# Designing a nanobody against an acyl carrier protein

The target is an acyl carrier protein from an uncultured Treponema species.

Target sequence: MEEKVLEILKSVLEDDSVNTETSQENNSNWDSLRQLNLVVELESEFGVAFEPDEMSSMTSVSKIIELLNSKTTIKCIKGAQIS

Starting nanobody, numbered sequentially along the chain: QVQLQESGGGLVQAGGSLRLSCAASGRTDLLKIMGWFRQAPGKEREFVAAVIESNGRPYNADSVKGRFTISRDNAKNTVSLQMNSLKPEDTAVYYCAALARKYTRYGTDRYWGQGTQVTVSS

Structure prediction before any mutation:
């Protein structure tokens, strides 16, 4: 998961130096429009949907990874419970 | 290779409404996201609203939530910002902005319009 997230962020932000410490605050390419583009690409890649308040919190690589881990775990649990 | 043209700015009384429009031309087949920023005197440019071109999903800054509505017209490659319940603090130059696909898989180019003045008087 982390590798794919970094791959997407490097491409969306056009910055190969992106790492797990990269955030909206320390990367000038990471503005609000590129964040929306990032949300779209992450939703497509991981098969998830982000809520508006979740989208607002996706301001660092680490927060994005946390959120994706939470959503993919919850999605798997919900899928197993549905019969 | 995308050009953006704003229209609809002007002077309006507090509590009033304005509708801004932004028309895109050029390689509009590459558009991914269109939206609006604003810059008040002495302040940094701030995000106002955007819409994702592929599905029409809107996103608004908290400061304008419930008062401004962004919408798009796919056939005309136009986004509009309906601004209701305007306050003097909404006074700013409003800029249309867009992200368009470039040759790379996830890369985009950013484009700005020239800006349109919105002035809200009390």
């Amino acid at each position: 998961m982390e590798e794919k997230v970094l791959e997407i962020l490097k491409s969306v932000l056009e910055d190969d130096s992106v790492n797990t410490e990269t955030s909206q605050e320390n990367n000038s390419n990471w503005d609000s429009l590129r964040q929306l583009n990032l949300v779209v690409e992450l939703e497509s890649e991981f098969g998830v949907a982000f809520e508006p308040d979740e989208m607002s919190s996706m301001t660092s690589v680490s927060k994005i990874i946390e959120l994706l881990n939470s959503k993919t775990t919850i999605k798997c649990i919900k899928g197993a419970q549905i019969s | 290779q995308v050009q953006l043209q704003e229209s609809g700015g002007g002077l309006v009384q507090a509590g009033g409404s304005l509708r801004l429009s932004c028309a895109a031309s050029g390689r509009t087949d590459l558009l991914k996201i269109m939206g609006w920023f604003r810059q008040a005197p002495g302040k940094e440019r701030e995000f106002v609203a955007a819409v994702i071109e592929s599905n029409g999903r809107p996103y608004n800054a908290d400061s304008v939530k419930g008062r401004f509505t962004i919408s798009r017209d796919n056939a005309k490659n136009t986004v509009s910002l309906q601004m209701n319940s305007l306050k003097p603090e909404d006074t700013a130059v409003y800029y249309c902005a867009a992200l368009a696909r470039k040759y790379t898989r996830y890369g985009t180019d950013r484009y700005w319009g020239q800006g349109t003045q919105v002035t809200v008087s009390s």

All structures and binding outcomes here are predictions from modelled interfaces, not measurements.

## CDR2, CDR3 and the target's L36 surface

The first step adds Y59V in CDR2 and R110D in CDR3, which together should leave binding about the same. The binder's V59 still rests against target L36, as the tyrosine did. Binder R110 forms a salt bridge with target D31 but sits near the positive R34; D110 pairs with R34 instead. Elsewhere, binder I52 leaves target V40 and binder K102 loses its salt bridge to target E14. Gains and losses may cancel, and the starting design remains the current lead.

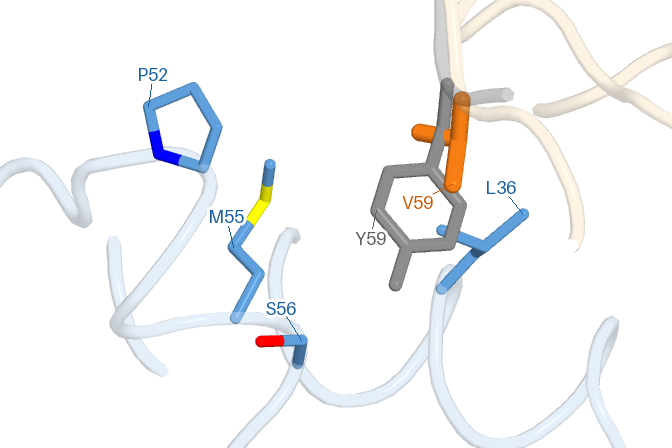
Y59V beside target L36, P52, M55 and S56, with the old side chain gray, the new one orange and target residues blue. Each close-up shows one of several predicted models, with close polar atoms joined by dashes; some don't hold up in repeat predictions, and the text doesn't count them.

In the Y59P, Y106E variant, predicted binding is weaker than in the current lead. The model cannot place this binder reliably. The original Y59 covers target L36, while Y106 in CDR3 lies across target I8, S11 and E41. Proline may distort CDR2, and glutamate would bring a negative charge near target E41. Either could be responsible, and both are dropped.

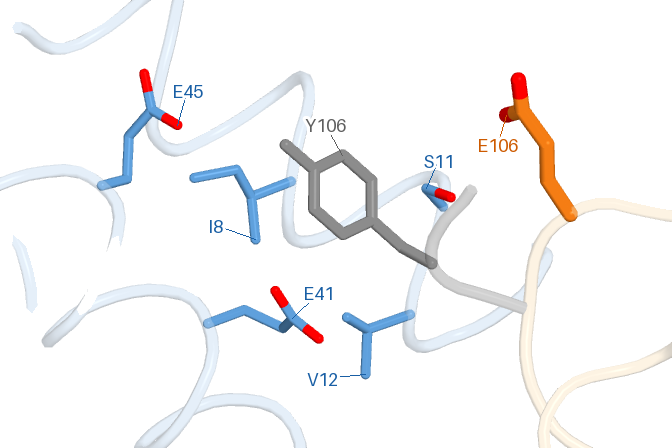
Y106E, overlaid on the earlier pose, near target I8, S11, E41 and E45.

Consider next Y59R, L99R, Y106N and G107N. The set is predicted to hurt binding and is discarded. No dependable pose emerges, so only the old contacts offer clues. Binder Y59 and L99 meet the target leucines L36 and L33, where charged arginines would plausibly fit poorly. The set also removes the Y106 ring and enlarges G107, which just grazes target S11.

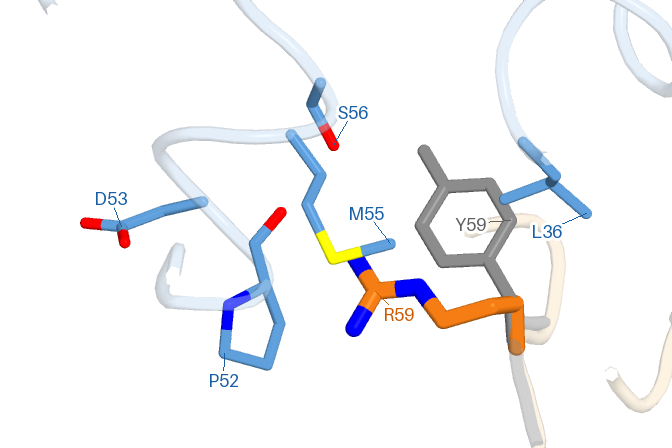
Y59R, overlaid on the earlier pose, near target L36, D53 and M55.

## CDR1 and the residues around target L33 and N37

K32E, A50R, R57Y and A97F are expected to weaken binding. The binding geometry becomes uncertain. In the current lead, K32 of CDR1 hydrogen-bonds to target N37 and pairs with target E41, while R57 of CDR2 pairs with target E43. The changes remove both positive charges and make one negative. They also put bulky groups in place of the binder's A50 and A97, which sit close to target L33. No single cause can be identified, and none of the changes is kept.

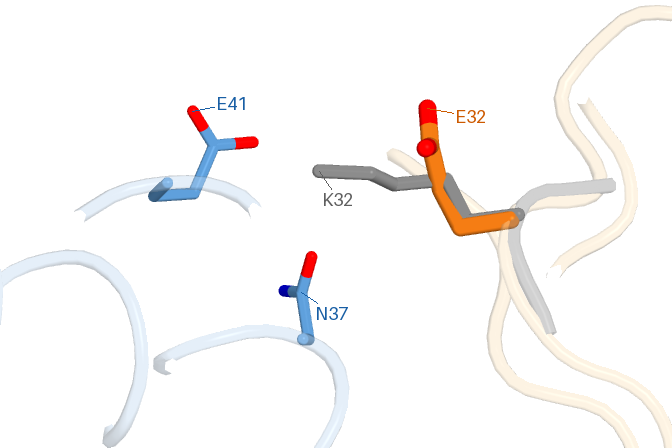
K32E, overlaid on the earlier pose, beside target N37 and E41.

Modelled with the target, the L99Y, R110T variant appears to be a weaker binder. It finds no convincing position. Tyrosine may be too large for the place where binder L99 meets target L33, and threonine cannot reproduce the salt bridge from binder R110 to target D31. The current lead stands.

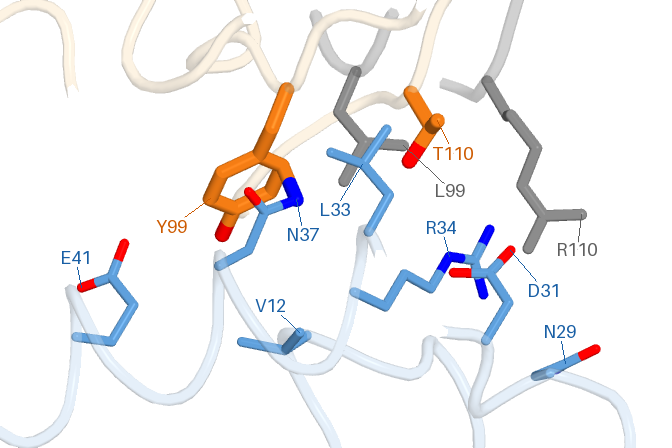
L99Y and R110T near target D31, L33, R34 and N37.

Adding K102Y and R110D, both in CDR3, should make little difference to binding. The binder's Y102 only brushes target E14, where the lysine formed a salt bridge. Its D110 pairs with target R34 and touches L33, but now lies near the negative D31. With opposite charges so close on the target, either charge at binder position 110 meets both attraction and repulsion. Neither change is adopted.

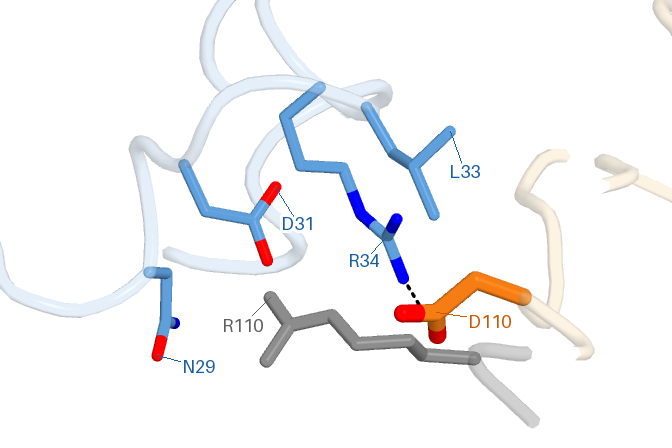
R110D beside target N29, D31, L33 and R34.

In the variant carrying K32H and R105P, predicted binding is stronger than in the current lead. Binder H32 hydrogen-bonds to target E41, replacing the lysine's contacts with E41 and N37. Position 105 in CDR3 has no lasting target contact before or after, although proline may stiffen the loop.

The pose also shifts. Binder I33 moves from target N37 to V40, and framework F37 gains target S32 and L36, while binder F47 and Y59 leave target S32 and L36, respectively. A better fit along this helix may explain the gain, but neither change can be credited alone. Both enter the current lead.

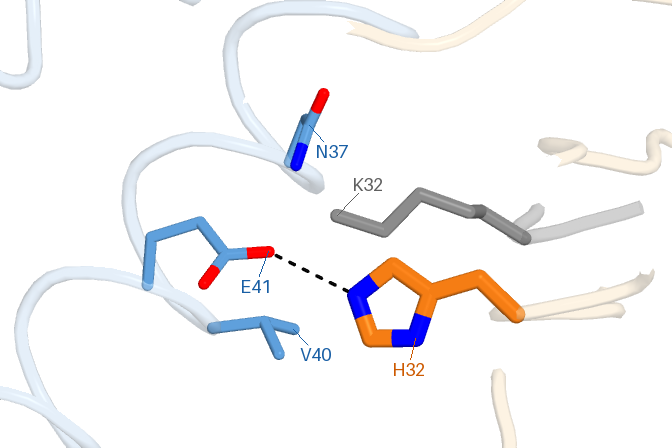
K32H beside target N37, V40 and E41.

## CDR3 along the target's S11 and E41 surface

Now take Y106N alone. It is predicted to hurt binding severely, and the model no longer settles on a complex. The binder's tyrosine spans target I8, S11 and E41, bridging two helices. Asparagine is smaller and more polar, and probably cannot cover that surface. Because this step isolates one change, it shows directly that position 106 matters. Y106 stays.

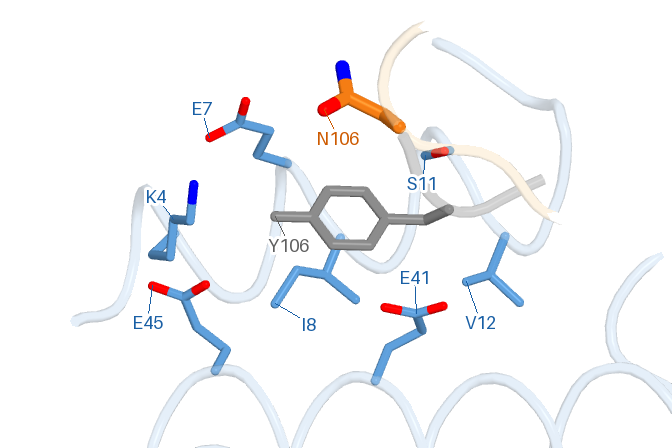
Y106N near target I8, S11, E41 and E45.

T108F, also made alone, is expected to weaken binding greatly. In the current lead, binder T108 hydrogen-bonds to target N37. Phenylalanine has no hydroxyl and needs much more room, so lost bonding, crowding or both may explain why no reliable pose is found. The threonine is retained.

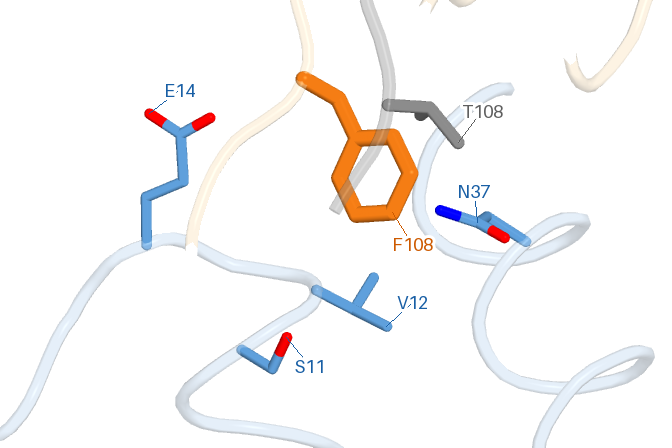
T108F near target S11, V12, E14 and N37.

The R57A, Y106F variant appears to bind more weakly in the model. Binder F106 keeps the contacts with target I8, S11 and E41, whereas A57 loses the salt bridge to target E43. The pose shifts, with binder H32 trading its hydrogen bond from target E41 to N37, and binder I33 and F37 leaving target V40 and L36. The missing salt bridge is a plausible cause, though the tyrosine hydroxyl may matter too. Both changes are set aside.

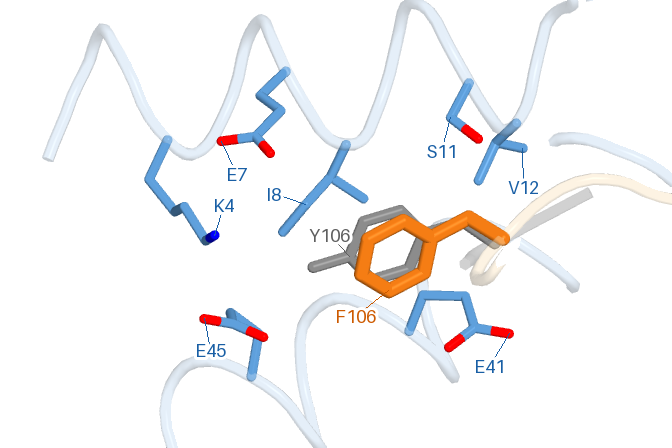
Y106F near target I8, S11, E41 and E45.

Adding T104R and G107A to CDR3 should tighten binding. Binder T104 scarcely reaches target S11, but R104 lies against it, hydrogen-bonds to it and forms a salt bridge with D16 in the target's acidic loop. Binder A107 makes only light contacts with target S11, E14 and N37, and the backbone of binder P105 gains a hydrogen bond to S11. The arginine's reach and charge offer the likeliest explanation, although it is not tested alone. Both changes are carried forward.

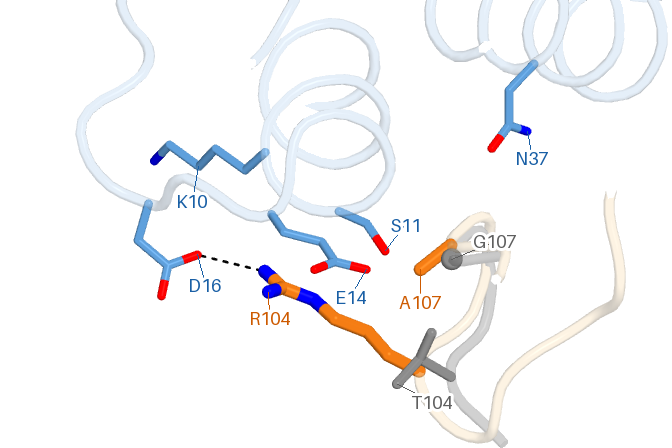
T104R and G107A near target S11, E14, D16 and N37.

With I33K, A97L, Y106F and R110G, predicted binding is far weaker than in the current lead. The complex cannot be modelled with confidence. Lysine puts a charge where binder I33 meets the nonpolar target L36 and V40, and leucine may crowd target L33, which binder A97 already touches. Binder Y106 loses the hydroxyl that now bonds to target E45, and R110 loses the side chain that pairs with target D31. These effects cannot be separated, and the set is dropped.

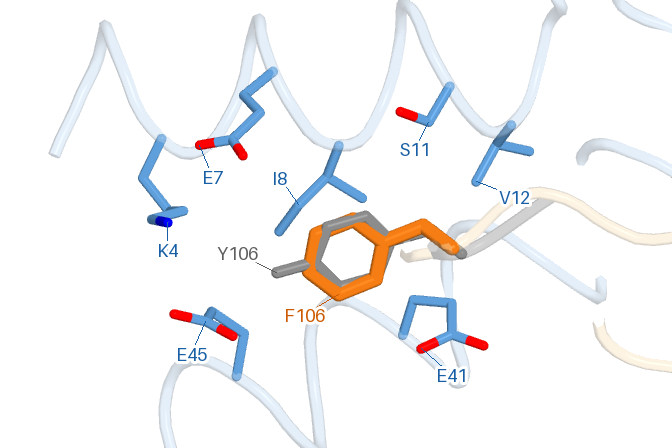
Y106F in this variant, near target I8, S11, E41 and E45.

## CDR2 beside target E43 and M55

Turn to Y59L and A97G. The pair is predicted to hurt binding. In the current lead, binder Y59 touches target V40, E43 and M55 and hydrogen-bonds to E43; leucine retains only M55. Glycine at binder position 97 gives up the contact with target L33. Binder R104 also loses its bonds to target S11 and D16, and a new salt bridge from binder R101 to target E41 apparently does not compensate. Neither change is kept.

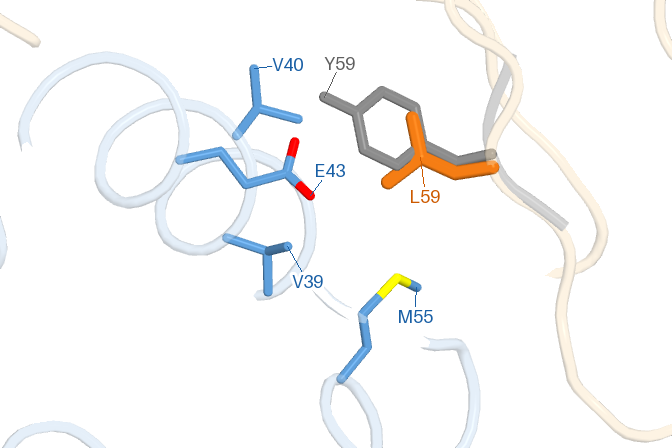
Y59L near target V39, V40, E43 and M55.

Y59F and K102T are expected to weaken binding. Binder F59 lies against target L36 and M55 but lacks the hydroxyl to bond with E43, while T102 loses the salt bridge to target E14. Binder I33 and F37 also slip off target V40 and L36. The last two steps both suggest that the Y59 hydroxyl is useful in this pose, though each includes a second change. The current lead is unchanged.

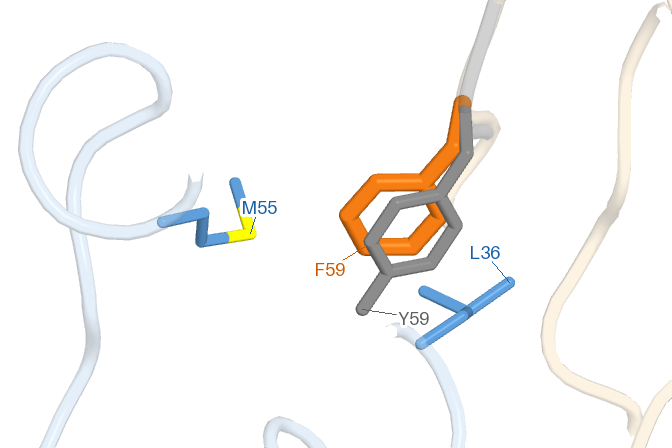
Y59F beside target L36 and M55, with the old binder overlaid on the new pose.

## Polar contacts of CDR2 and CDR3

Modelled with the target, the R110G variant appears to be a stronger binder. The binder's arginine pairs with target D31 and presses against L33 and R34, whereas glycine only skims L33. Relief of crowding or of repulsion from R34 may outweigh the lost salt bridge. R110G was also in an earlier set with much weaker predicted binding, which shows how companion changes can hide a useful one. It joins the current lead.

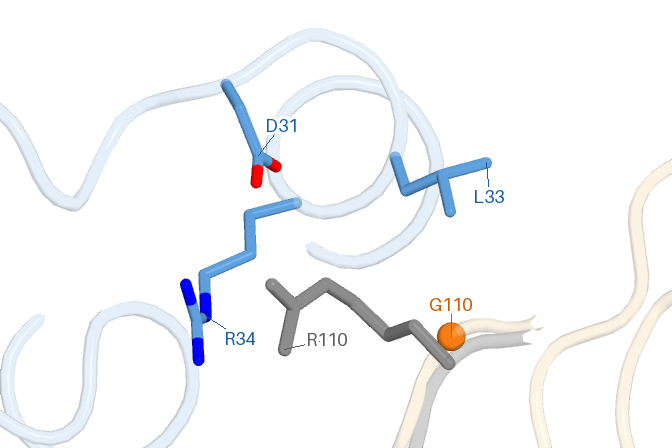
R110G beside target D31, L33 and R34.

Adding I52R, A100V, Y103E and Y106H should tighten binding. In CDR2, R52 keeps the isoleucine's contact with target V40 and adds a hydrogen bond to S44. In CDR3, H106 still covers target I8, S11 and E41 and keeps a backbone bond to N37, but its side chain bonds to E41 in place of E45. Binder positions 100 and 103 make no persistent target contact, so the contacts reveal no role for them.

Elsewhere, binder H32 gains a hydrogen bond to target N37 and A107 settles against target E14, while R104 loses its hydrogen bond to target S11. The predicted gain belongs to the whole set, and all four changes are kept.

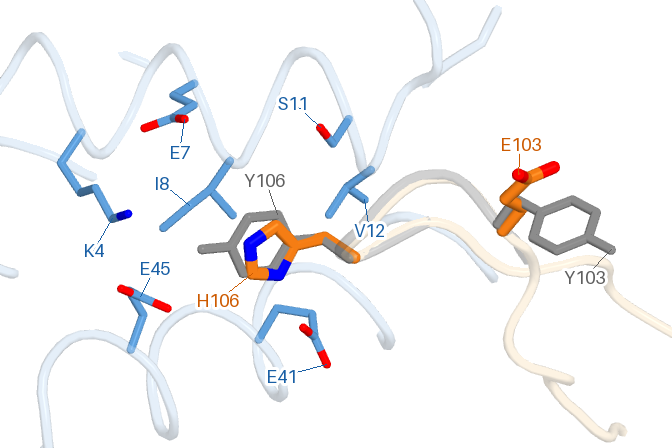
Y106H and Y103E, shown with target I8, S11, E41 and E45.

In the R57P, T108G variant, predicted binding is far weaker than in the current lead. Proline removes the binder's salt bridge to target E43 and its hydrogen bond to the backbone of target F50. Binder G108 makes a backbone bond to target R34 in place of the threonine's bond to N37. Binder H32 and R52 also lose their hydrogen bonds to the target, suggesting that the disruption spreads across the loops. Both changes are dropped.

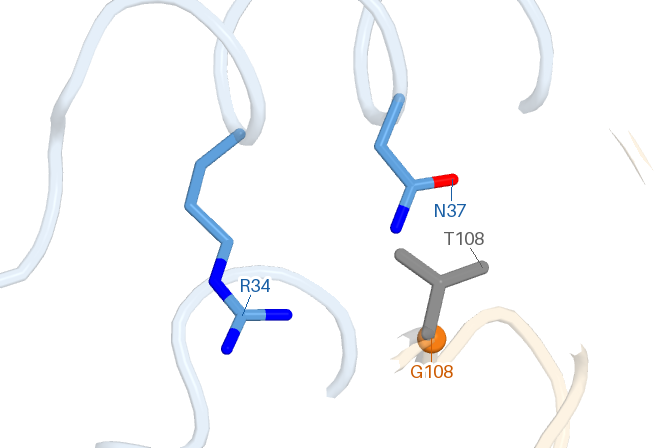
T108G beside target R34 and N37.

## What this target wants from a binder

The best design carries K32H, I52R, A100V, Y103E, T104R, R105P, Y106H, G107A and R110G. It has a confidently modelled interface and is predicted to bind far better than the starting nanobody.

Final sequence: QVQLQESGGGLVQAGGSLRLSCAASGRTDLLHIMGWFRQAPGKEREFVAAVRESNGRPYNADSVKGRFTISRDNAKNTVSLQMNSLKPEDTAVYYCAALVRKERPHATDGYWGQGTQVTVSS

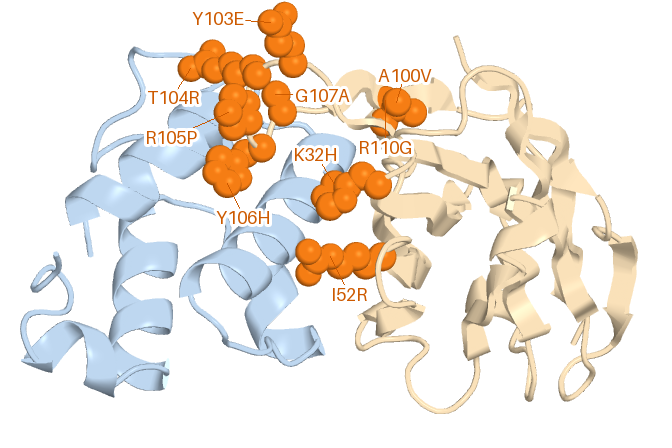
The final complex, with the target pale blue, the binder pale orange and side chains that differ from the start as orange spheres.

The predictions favor nonpolar cover for target L33, L36, V40 and M55, supplied by binder I33, F37, F47, L99 and W112, with small alanines at 50 and 97. Around this core, they favor positive side chains facing target acids: R57 at E43, K102 at E14 and R104 at D16. Binder H32 and T108 provide hydrogen bonds to target N37, H32 also to E41, Y59 to E43 and R52 to S44. Many of these preferences rest on combined changes.

The clearest evidence comes from single changes. Binder position 106 appears to need a ring across target I8, S11 and E41, with tyrosine or histidine in the favored designs. Position 108 prefers the small, polar threonine to phenylalanine, and position 110 prefers glycine to arginine. The predictions argue against asparagine at 106 and bulk at 108 and, less certainly, against charges in the nonpolar core, acids facing target E41 and the loss of binder R57.